The target was a ROK family protein from Nocardia, possibly a single domain of it, with this sequence: MTVLALEIGAAGFAASRVAAGIGTRDIRRIPVPADGVWDACRDLLLDVAGDDEITAVGIACPSPIDRSGGVVAPAGITQWHGGFGIVAAVRRLFPVAIVRMASDGLCLTLAE

The starting binder was a nanobody, numbered here sequentially along its chain rather than by an antibody scheme: QVQLVESGGGLVQAGGSLRLSCAASGFSISHALAWWYRQAPGKEREWVAAIKIRAGFTWYADSVKGRFTISRDNAKNTVYLQMNSLKPEDTAVYYCNVLDHPKGRRSSEYWGQGTQVTVSA

This is the structural model for those sequences.
């Protein structure tokens, strides 16, 4: 029923619900914390999801990334320097959702 | 002080049923996400089922869909896994994993110690 968008960047994380014909709603942002980076990102996703059933999650992350393995190592997130399996981590939260690395075009980036 | 205790495992013949329980203490499960995982000897831990407790949404791995049912009883602060039509390949240690995510607060993640399920041919 609901699609989530997650943007990962040096300035932090942004997440929102995405609906066809309505665009992004309830955009929430957090900076990259000093530790517990995935924990913070996870909590952001859960807050945005609320009680909705999530059917898809689109993830945008600038290079370097391993799109086929769903692994990211964004320059501004030192805790993830050795690679972080963001797709696997998000699938754990939303086990049947289609989770994809988006090429670009997350509306969250344009809203900044 | 926080504890997750699995129970209900045991030895059962193929085609049989078991019900696993995961009793939580030290926090309420009412706002939690919960998962069952299993790990067979020499294999990686694999996801089995999940529940978003407040909303009641449930999800299952393809290998157990239609045979297993995850549920909860908020009054008993317990998550369950009903396992029907058991097969020898279901033999594993089953683990309860709970992420307590109270609205607008930092989440906390807990794991149980596991309960053995053995399905004989």
């Amino acid at each position: 029923m609901t699609v989530l968008a997650l943007e990962i960047g040096a300035a932090g994380f942004a997440a929102s619900r995405v609906a066809a014909g309505i665009g992004t709603r309830d955009i929430r942002r957090i900076p990259v914390p000093a530790d517990g980076v995935w924990d913070a990102c996870r909590d952001l996703l859960l807050d945005v999801a609320g009680d909705d059933e999530i059917t898809a999650v689109g993830i945008a992350c600038p290079s370097p990334i391993d799109r086929s393995g769903g692994v990211v190592a964004p320059a501004g997130i030192t805790q993830w320097h050795g690679g972080f399996g963001i797709v696997a981590a998000v699938r754990r939260l939303f086990p049947v959702a289609i989770v994809r690395m988006a090429s670009d075009g997350l509306c969250l980036t344009l809203a900044e | 002080q926080v504890q997750l205790v699995e129970s209900g495992g045991g030895l059962v013949q193929a085609g049989g049923s078991l019900r696993l329980s995961c009793a939580a203490s030290g926090f309420s499960i009412s706002h939690a996400l919960a998962w069952w995982y299993r790990q067979a000897p020499g294999k990686e831990r694999e996801w089995v089922a999940a529940i978003k407790i407040r909303a009641g949404f449930t999800w299952y791995a393809d290998s157990v869909k239609g045979r297993f049912t995850i549920s909860r009883d908020n009054a008993k602060n317990t998550v369950y896994l009903q396992m029907n039509s058991l097969k020898p390949e279901d033999t594993a240690v089953y683990y309860c994993n709970v992420l307590d995510h109270p609205k607008g607060r930092r989440s906390s993640e807990y794991w149980g110690q596991g309960t053995q399920v053995t399905v004989s041919a």

The site combined helical target residues (R42, D43, L46, D47, R92, L93) with an acidic loop (G50 to E53) and a nonpolar loop patch (P95, V96). The binder's CDR3 lay along target R42 to D47, its CDR2 met the acidic loop, and its W35, Y37, N97 and E109 converged on target R92.

Every structure here, and every gain, loss or tie, was computed rather than measured. Each candidate was made from the best design so far, called the parent, and compared with it.

## Candidate 1: F57K, H101R, R106H

Binder F57 rested against target D52 and E53, H101 contacted target D43 and L46 and hydrogen-bonded to D47, and R106 grazed target D39 and D43. Set against the parent, the variant showed inferior predicted binding.

K57 and R101 formed salt bridges with target E53 and D47, respectively, while H106 stayed peripheral. However, binder K52, A55 and S107 each lost an interaction, which may have outweighed the new charge pairs.

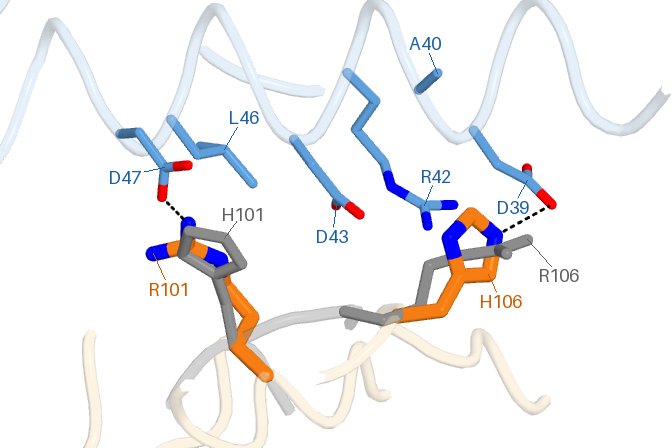
H101R and R106H near target D39, D43, L46 and D47, with old side chains in gray, new ones in orange and target residues in blue. The close-ups each come from a single predicted structure, whose polar contacts are dashed; a bond that most other predictions lack is treated as absent in the text.

## Candidate 2: L99Y, G104N

In CDR3, L99 lay against target R42, and G104 only brushed target D47. What followed these mutations was a severe impairment of predicted binding.

The complex could not be modelled reliably, leaving no new contacts to read. Tyrosine may have been too bulky beside target R42, though neither mutation was tested alone.

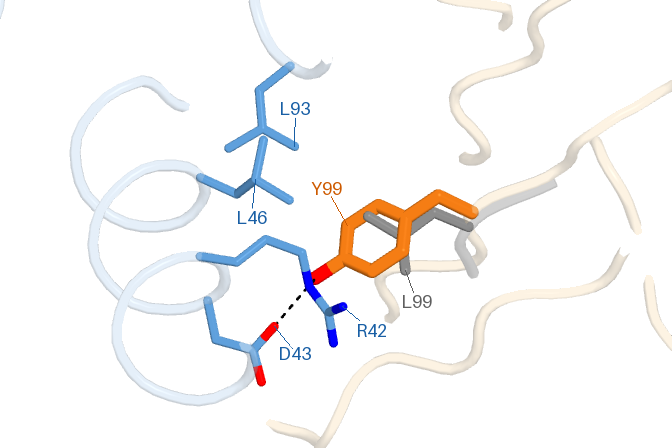
L99Y beside target R42, D43, L46 and L93.

## Candidate 3: H101F, S107Q

Binder H101 held target D43, L46 and D47, while S107 hydrogen-bonded to target R42 and D43. After both mutations, the target was predicted to be bound far worse than by the parent.

No dependable pose emerged. Phenylalanine offers no polar partner for target D47, and glutamine needs more room than serine, so either could have been responsible.

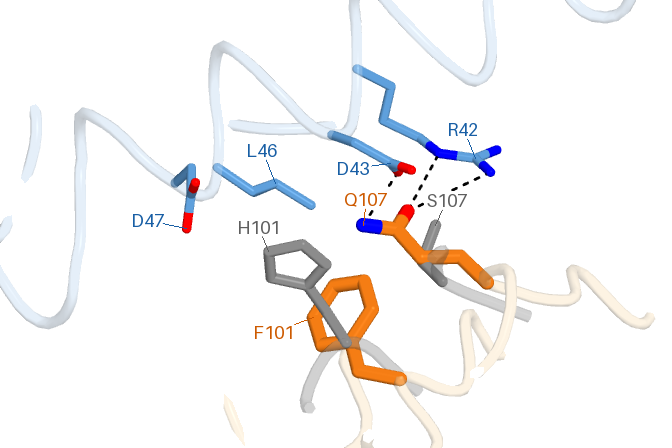
S107Q and H101F with target R42, D43, L46 and D47.

## Candidate 4: A50E

A50, in the binder's CDR2, made only marginal contact with target P95. The A50E variant was predicted to gain affinity, and it became the parent.

E50 now lay against the proline, and the backbone of binder G104 gained a hydrogen bond to target D47. No salt bridge appeared, so the benefit plausibly came from the longer side chain filling space, along with a small adjustment in CDR3.

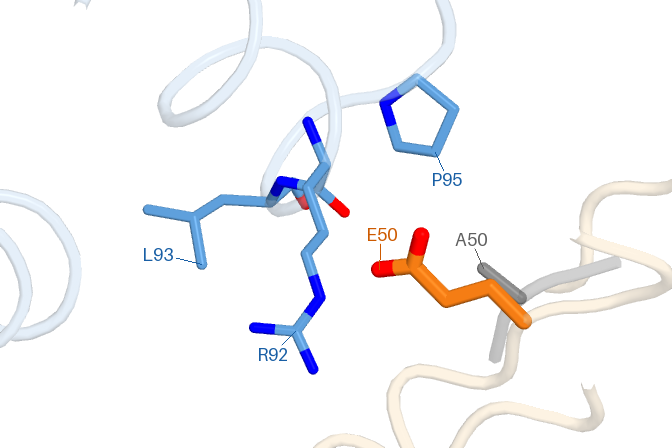
A50E next to target R92, L93 and P95.

## Candidate 5: K52R, N97V, E109R

Binder K52 hydrogen-bonded to the backbone of target G50, N97 hydrogen-bonded to target R92, and E109 formed salt bridges with target R42 and R92. For this variant, the expectation was much weaker binding than the parent's.

Its placement was uncertain. Valine cannot make asparagine's side-chain hydrogen bond, and R109 would put a positive charge beside two target arginines. Both are plausible liabilities, inseparable here from K52R.

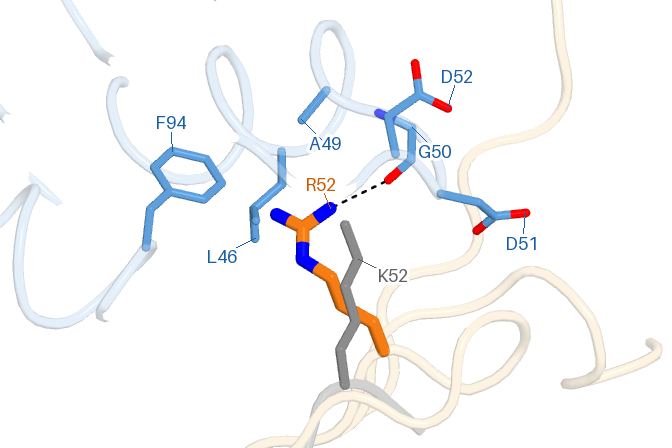
K52R near target L46 and A49 to D52.

## Candidate 6: E50R, N97G

Binder E50 sat against target P95, and N97 was a hydrogen-bond partner of target R92. In the modelled comparison, this variant's binding was far inferior to the parent's.

No convincing complex was found. Glycine would leave target R92 without one of its partners, and arginine at binder position 50 might add repulsion nearby.

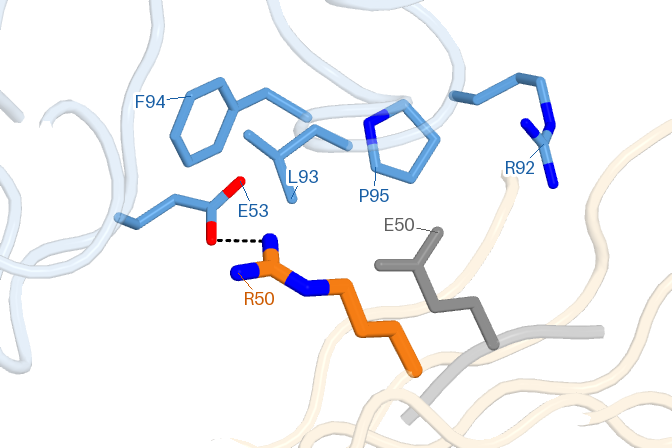
E50R with target E53 and R92 to P95.

## Candidate 7: H101S, S107G

These mutations shortened binder H101, which reached target D43, L46 and D47, and S107, which hydrogen-bonded to target R42 and D43. The predicted result was essentially no net effect, and the parent was kept.

S101 just skimmed target L46, and binder G104 lost its bond to target D47. However, G107 bonded to target R42 and D43 through its backbone, binder R106 engaged target D39 and D43, and binder L33 reached target L93. Gains and losses apparently cancelled, with the serine hydroxyl at 107 looking dispensable.

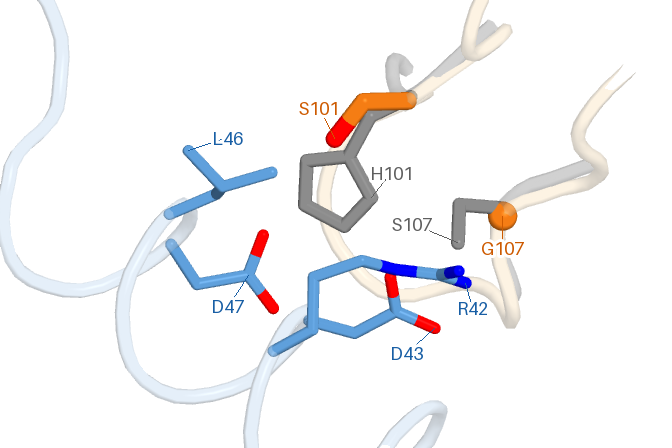
S107G and H101S alongside target R42, D43, L46 and D47.

## Candidate 8: K52N, K103R, G104L

Binder K52 bonded to the backbone of target G50. K103 lightly touched target D47, to which the backbone of binder G104 was hydrogen-bonded. With these changes, the target was expected to be held far less well than by the parent.

The model settled on no trustworthy arrangement. Asparagine may have been too short to reach target G50, or leucine may have disturbed the CDR3 turn.

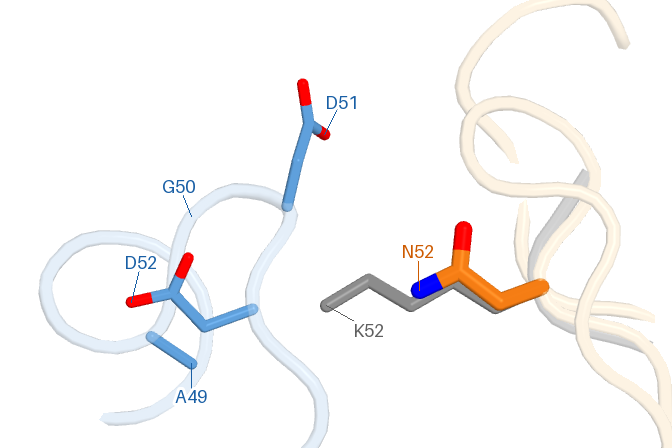
K52N, laid onto the parent's pose, near target A49, G50, D51 and D52.

## Candidate 9: L99F, G104R, R105F

Binder L99 leaned on target R42, G104 made its backbone bond to target D47, and R105 grazed target D43. The variant was predicted to lose a great deal of affinity.

There was no reliable pose to inspect. A second aromatic at position 99 had accompanied a large loss, consistent with limited room there, although the other mutations may have contributed.

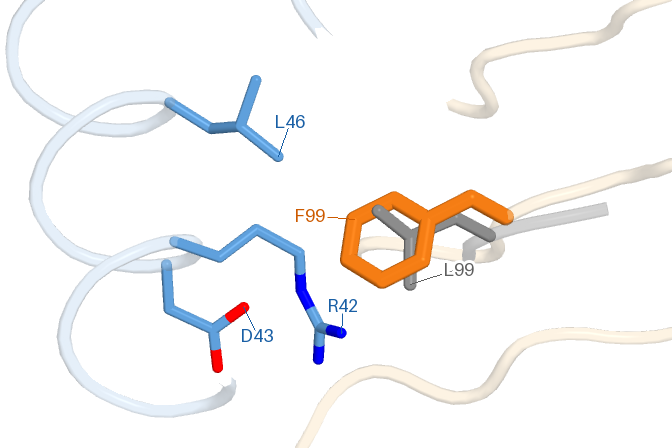
L99F beside target R42, D43 and L46.

## Candidate 10: F57L, R105Q

Binder F57 covered target D52 and E53, while R105 sat at the fringe near target D43. Binding was expected to be stronger than the parent's, and both mutations were carried forward.

L57 contacted target E53 but not D52, Q105 remained peripheral, and binder L33 gained contact with target L93. A smaller side chain at 57 may have let the binder settle differently, but the contacts did not clearly explain the gain or assign it to either mutation.

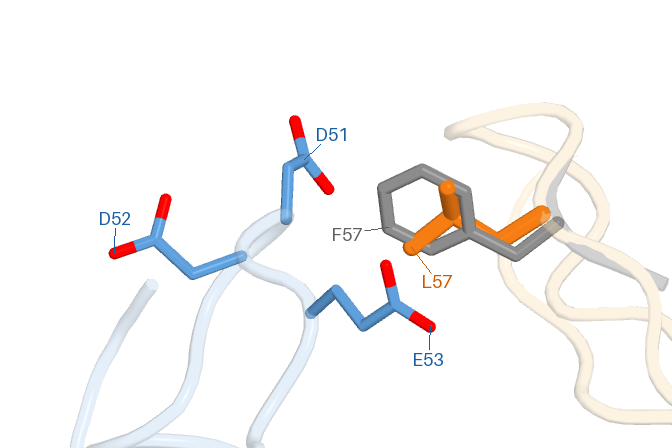
F57L against target D51, D52 and E53.

## Candidate 11: E109Y

Binder E109 paired its negative charge with target R42 and R92. When the tyrosine variant was compared with the parent, its computed binding proved far inferior.

The binder could no longer be placed with confidence. Because this mutation came alone, it showed directly that the position mattered, most likely because a neutral ring cannot replace a carboxylate between two arginines. The same reasoning fitted the earlier E109R.

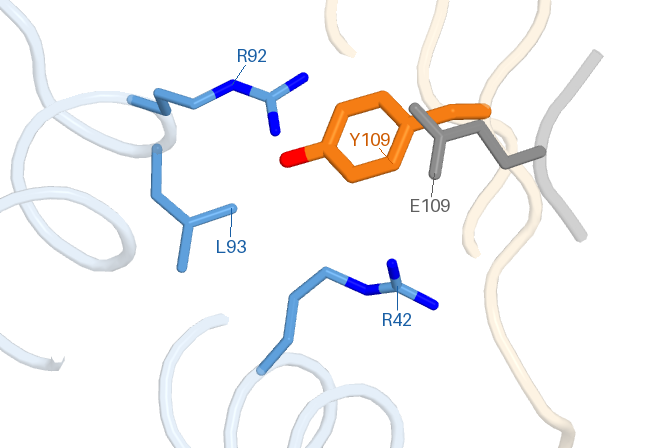
E109Y near target R42, R92 and L93.

## Candidate 12: R54H

In CDR2, R54 lay against target D51 and formed a salt bridge with it. Changing it to histidine had about no net effect on predicted binding, so R54 stayed.

H54 kept the close contact and hydrogen-bonded to target D51. A polar partner seemed sufficient here, without a full positive charge.

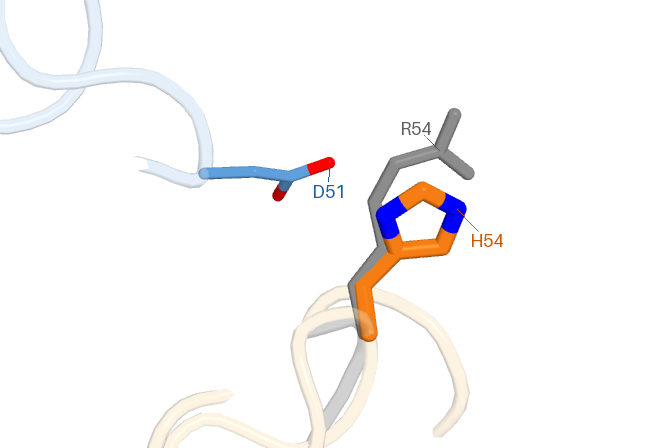
R54H beside target D51.

## Candidate 13: A55K

The small side chain of binder A55 also touched target D51. Following A55K, the target was predicted to be bound worse than by the parent.

K55 contacted that aspartate without forming a salt bridge, and binder L33 lost touch with target L93. The extra length may have nudged the binder aside with no electrostatic reward.

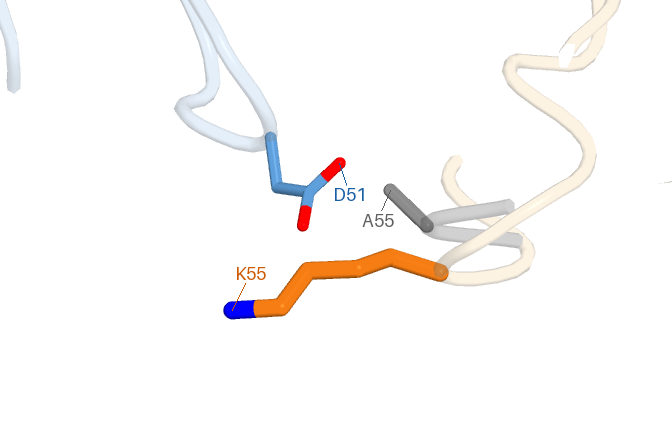
A55K beside target D51.

## Candidate 14: H101K, G104N, S107G

Binder H101 contacted target D43 and L46 and hydrogen-bonded to D47. G104 bonded to target D47 through its backbone, and S107 to target R42 and D43. This variant was predicted to gain affinity and became the new parent.

K101 kept the contacts with target D43 and L46 and formed a salt bridge with D47. N104 retained the backbone bond and added a hydrogen bond to R28, on a target strand. G107 held target R42 and D43 by its backbone, while binder L33 lost target L93.

The added polar interactions probably helped, though no single mutation could be credited. G104N's presence here also made L99Y the likelier cause of candidate 2's loss.

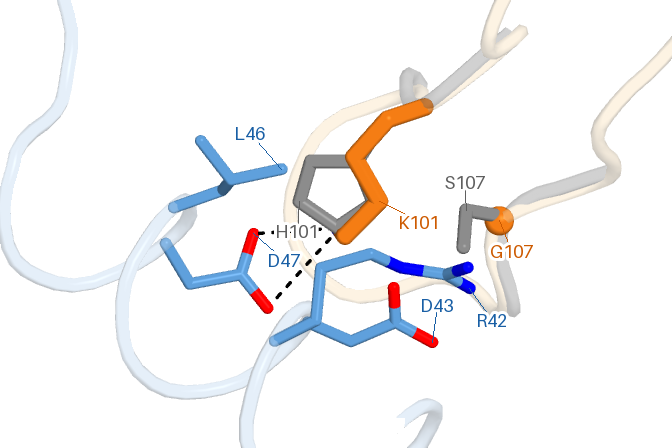
H101K and S107G with target R42, D43, L46 and D47.

## Candidate 15: L33M, K52L

L33, in the binder's CDR1, rested on target L46, and K52 bonded to the backbone of target G50. The expectation for this pair was binding far weaker than the parent's.

No credible pose was obtained. Leucine cannot donate lysine's side-chain hydrogen bond. Every replacement of K52 had accompanied a large loss, suggesting that its reach and amino group mattered, though none was tested alone.

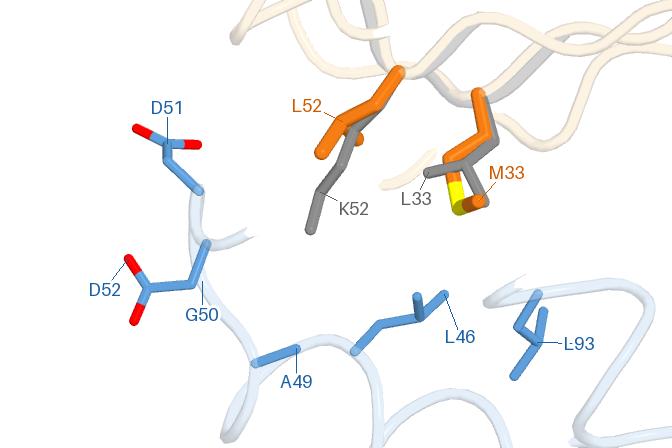
K52L and L33M, laid onto the parent's pose, near target L46, G50, D51 and L93.

## Candidate 16: L33W

Here binder L33, the nonpolar partner of target L46, was changed on its own. Against the parent, the variant's predicted binding was inferior.

W33 still met target L46. Binder K52 gained close contact and a salt bridge with target D51, while binder R54 no longer lay against that residue. The large ring may have forced a less favorable fit of CDR2.

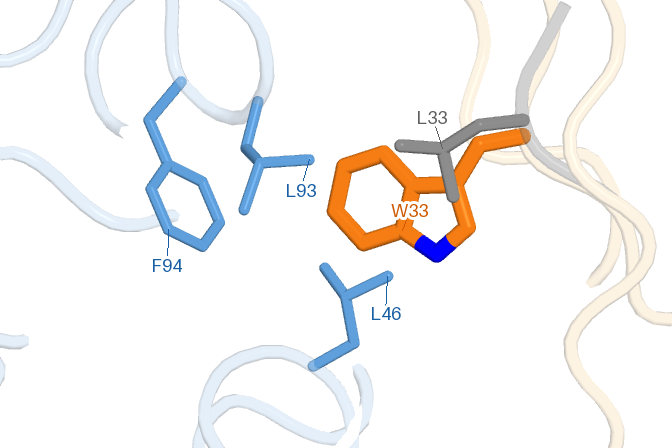
L33W near target L46, L93 and F94.

## Candidate 17: R54D, L99I, Q105F

Binder R54 formed a salt bridge with target D51, L99 lay against target R42, and Q105 brushed target D43 and D47. Together the mutations brought a severe impairment of computed binding.

The pose was too uncertain to interpret. D54 would face a like charge in target D51, and isoleucine's branching might fit poorly where leucine sat. The role of F105 remained unresolved.

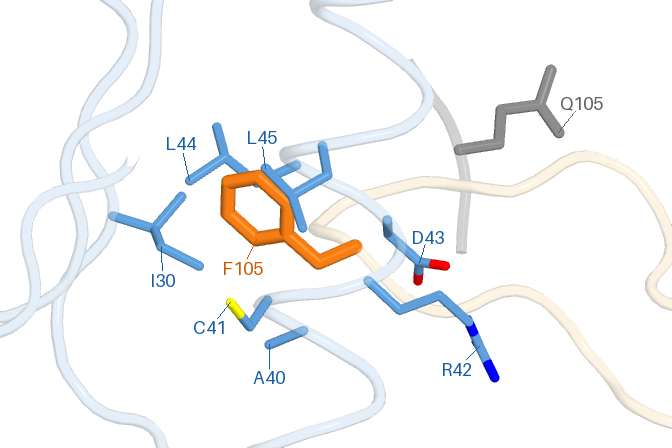
Q105F, laid onto the parent's pose, near target I30 and A40 to L45.

## Candidate 18: L33N, P102N, K103R

Binder L33 contacted target L46, P102 grazed target D47, and K103 sat close to the like charge of target R28. After these mutations, the target was predicted to be bound much worse than by the parent.

Modelling gave no firm pose. Asparagine would suit target L46 poorly, losing proline could loosen CDR3, and arginine would preserve the charge conflict.

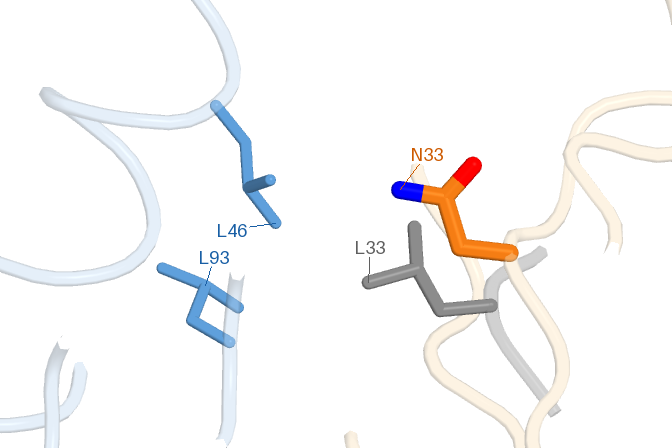
L33N beside target L46 and L93.

## The final design and what the target favors

The best design was candidate 14, carrying A50E, F57L, H101K, G104N, R105Q and S107G. Its interface was modelled with confidence, and its predicted binding was far better than the starting nanobody's.

Its sequence was: QVQLVESGGGLVQAGGSLRLSCAASGFSISHALAWWYRQAPGKEREWVAEIKIRAGLTWYADSVKGRFTISRDNAKNTVYLQMNSLKPEDTAVYYCNVLDKPKNQRGSEYWGQGTQVTVSA

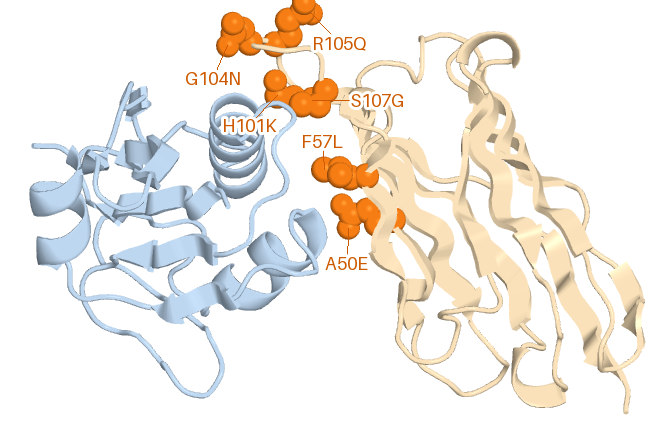
The final complex, with the target in pale blue, the binder in pale orange and side chains differing from the start as orange spheres.

The predictions favored an acid at binder position 109, between target R42 and R92, with W35, Y37 and N97 also hydrogen-bonding to target R92. They favored leucine at binder 33 against target L46 and, less certainly, at 99 against target R42. Along that helix, the preferred combination was lysine at 101 for target D47, asparagine at 104 reaching target R28, and glycine at 107 bonding through its backbone.

At the target's acidic loop, the predictions favored keeping binder K52 for the G50 backbone, with arginine or histidine at 54 and a small residue at 55 facing D51, and leucine at 57 against E53. Binder E50, W47 and W59 covered target P95.

The changes to avoid, by these predictions, were removing the charge at 109 and adding bulk at 33 or 55. Replacing K52, N97 or L99 also looked risky, although that evidence came only from combined mutations. A new salt bridge did not guarantee a predicted gain, especially when neighboring contacts were lost.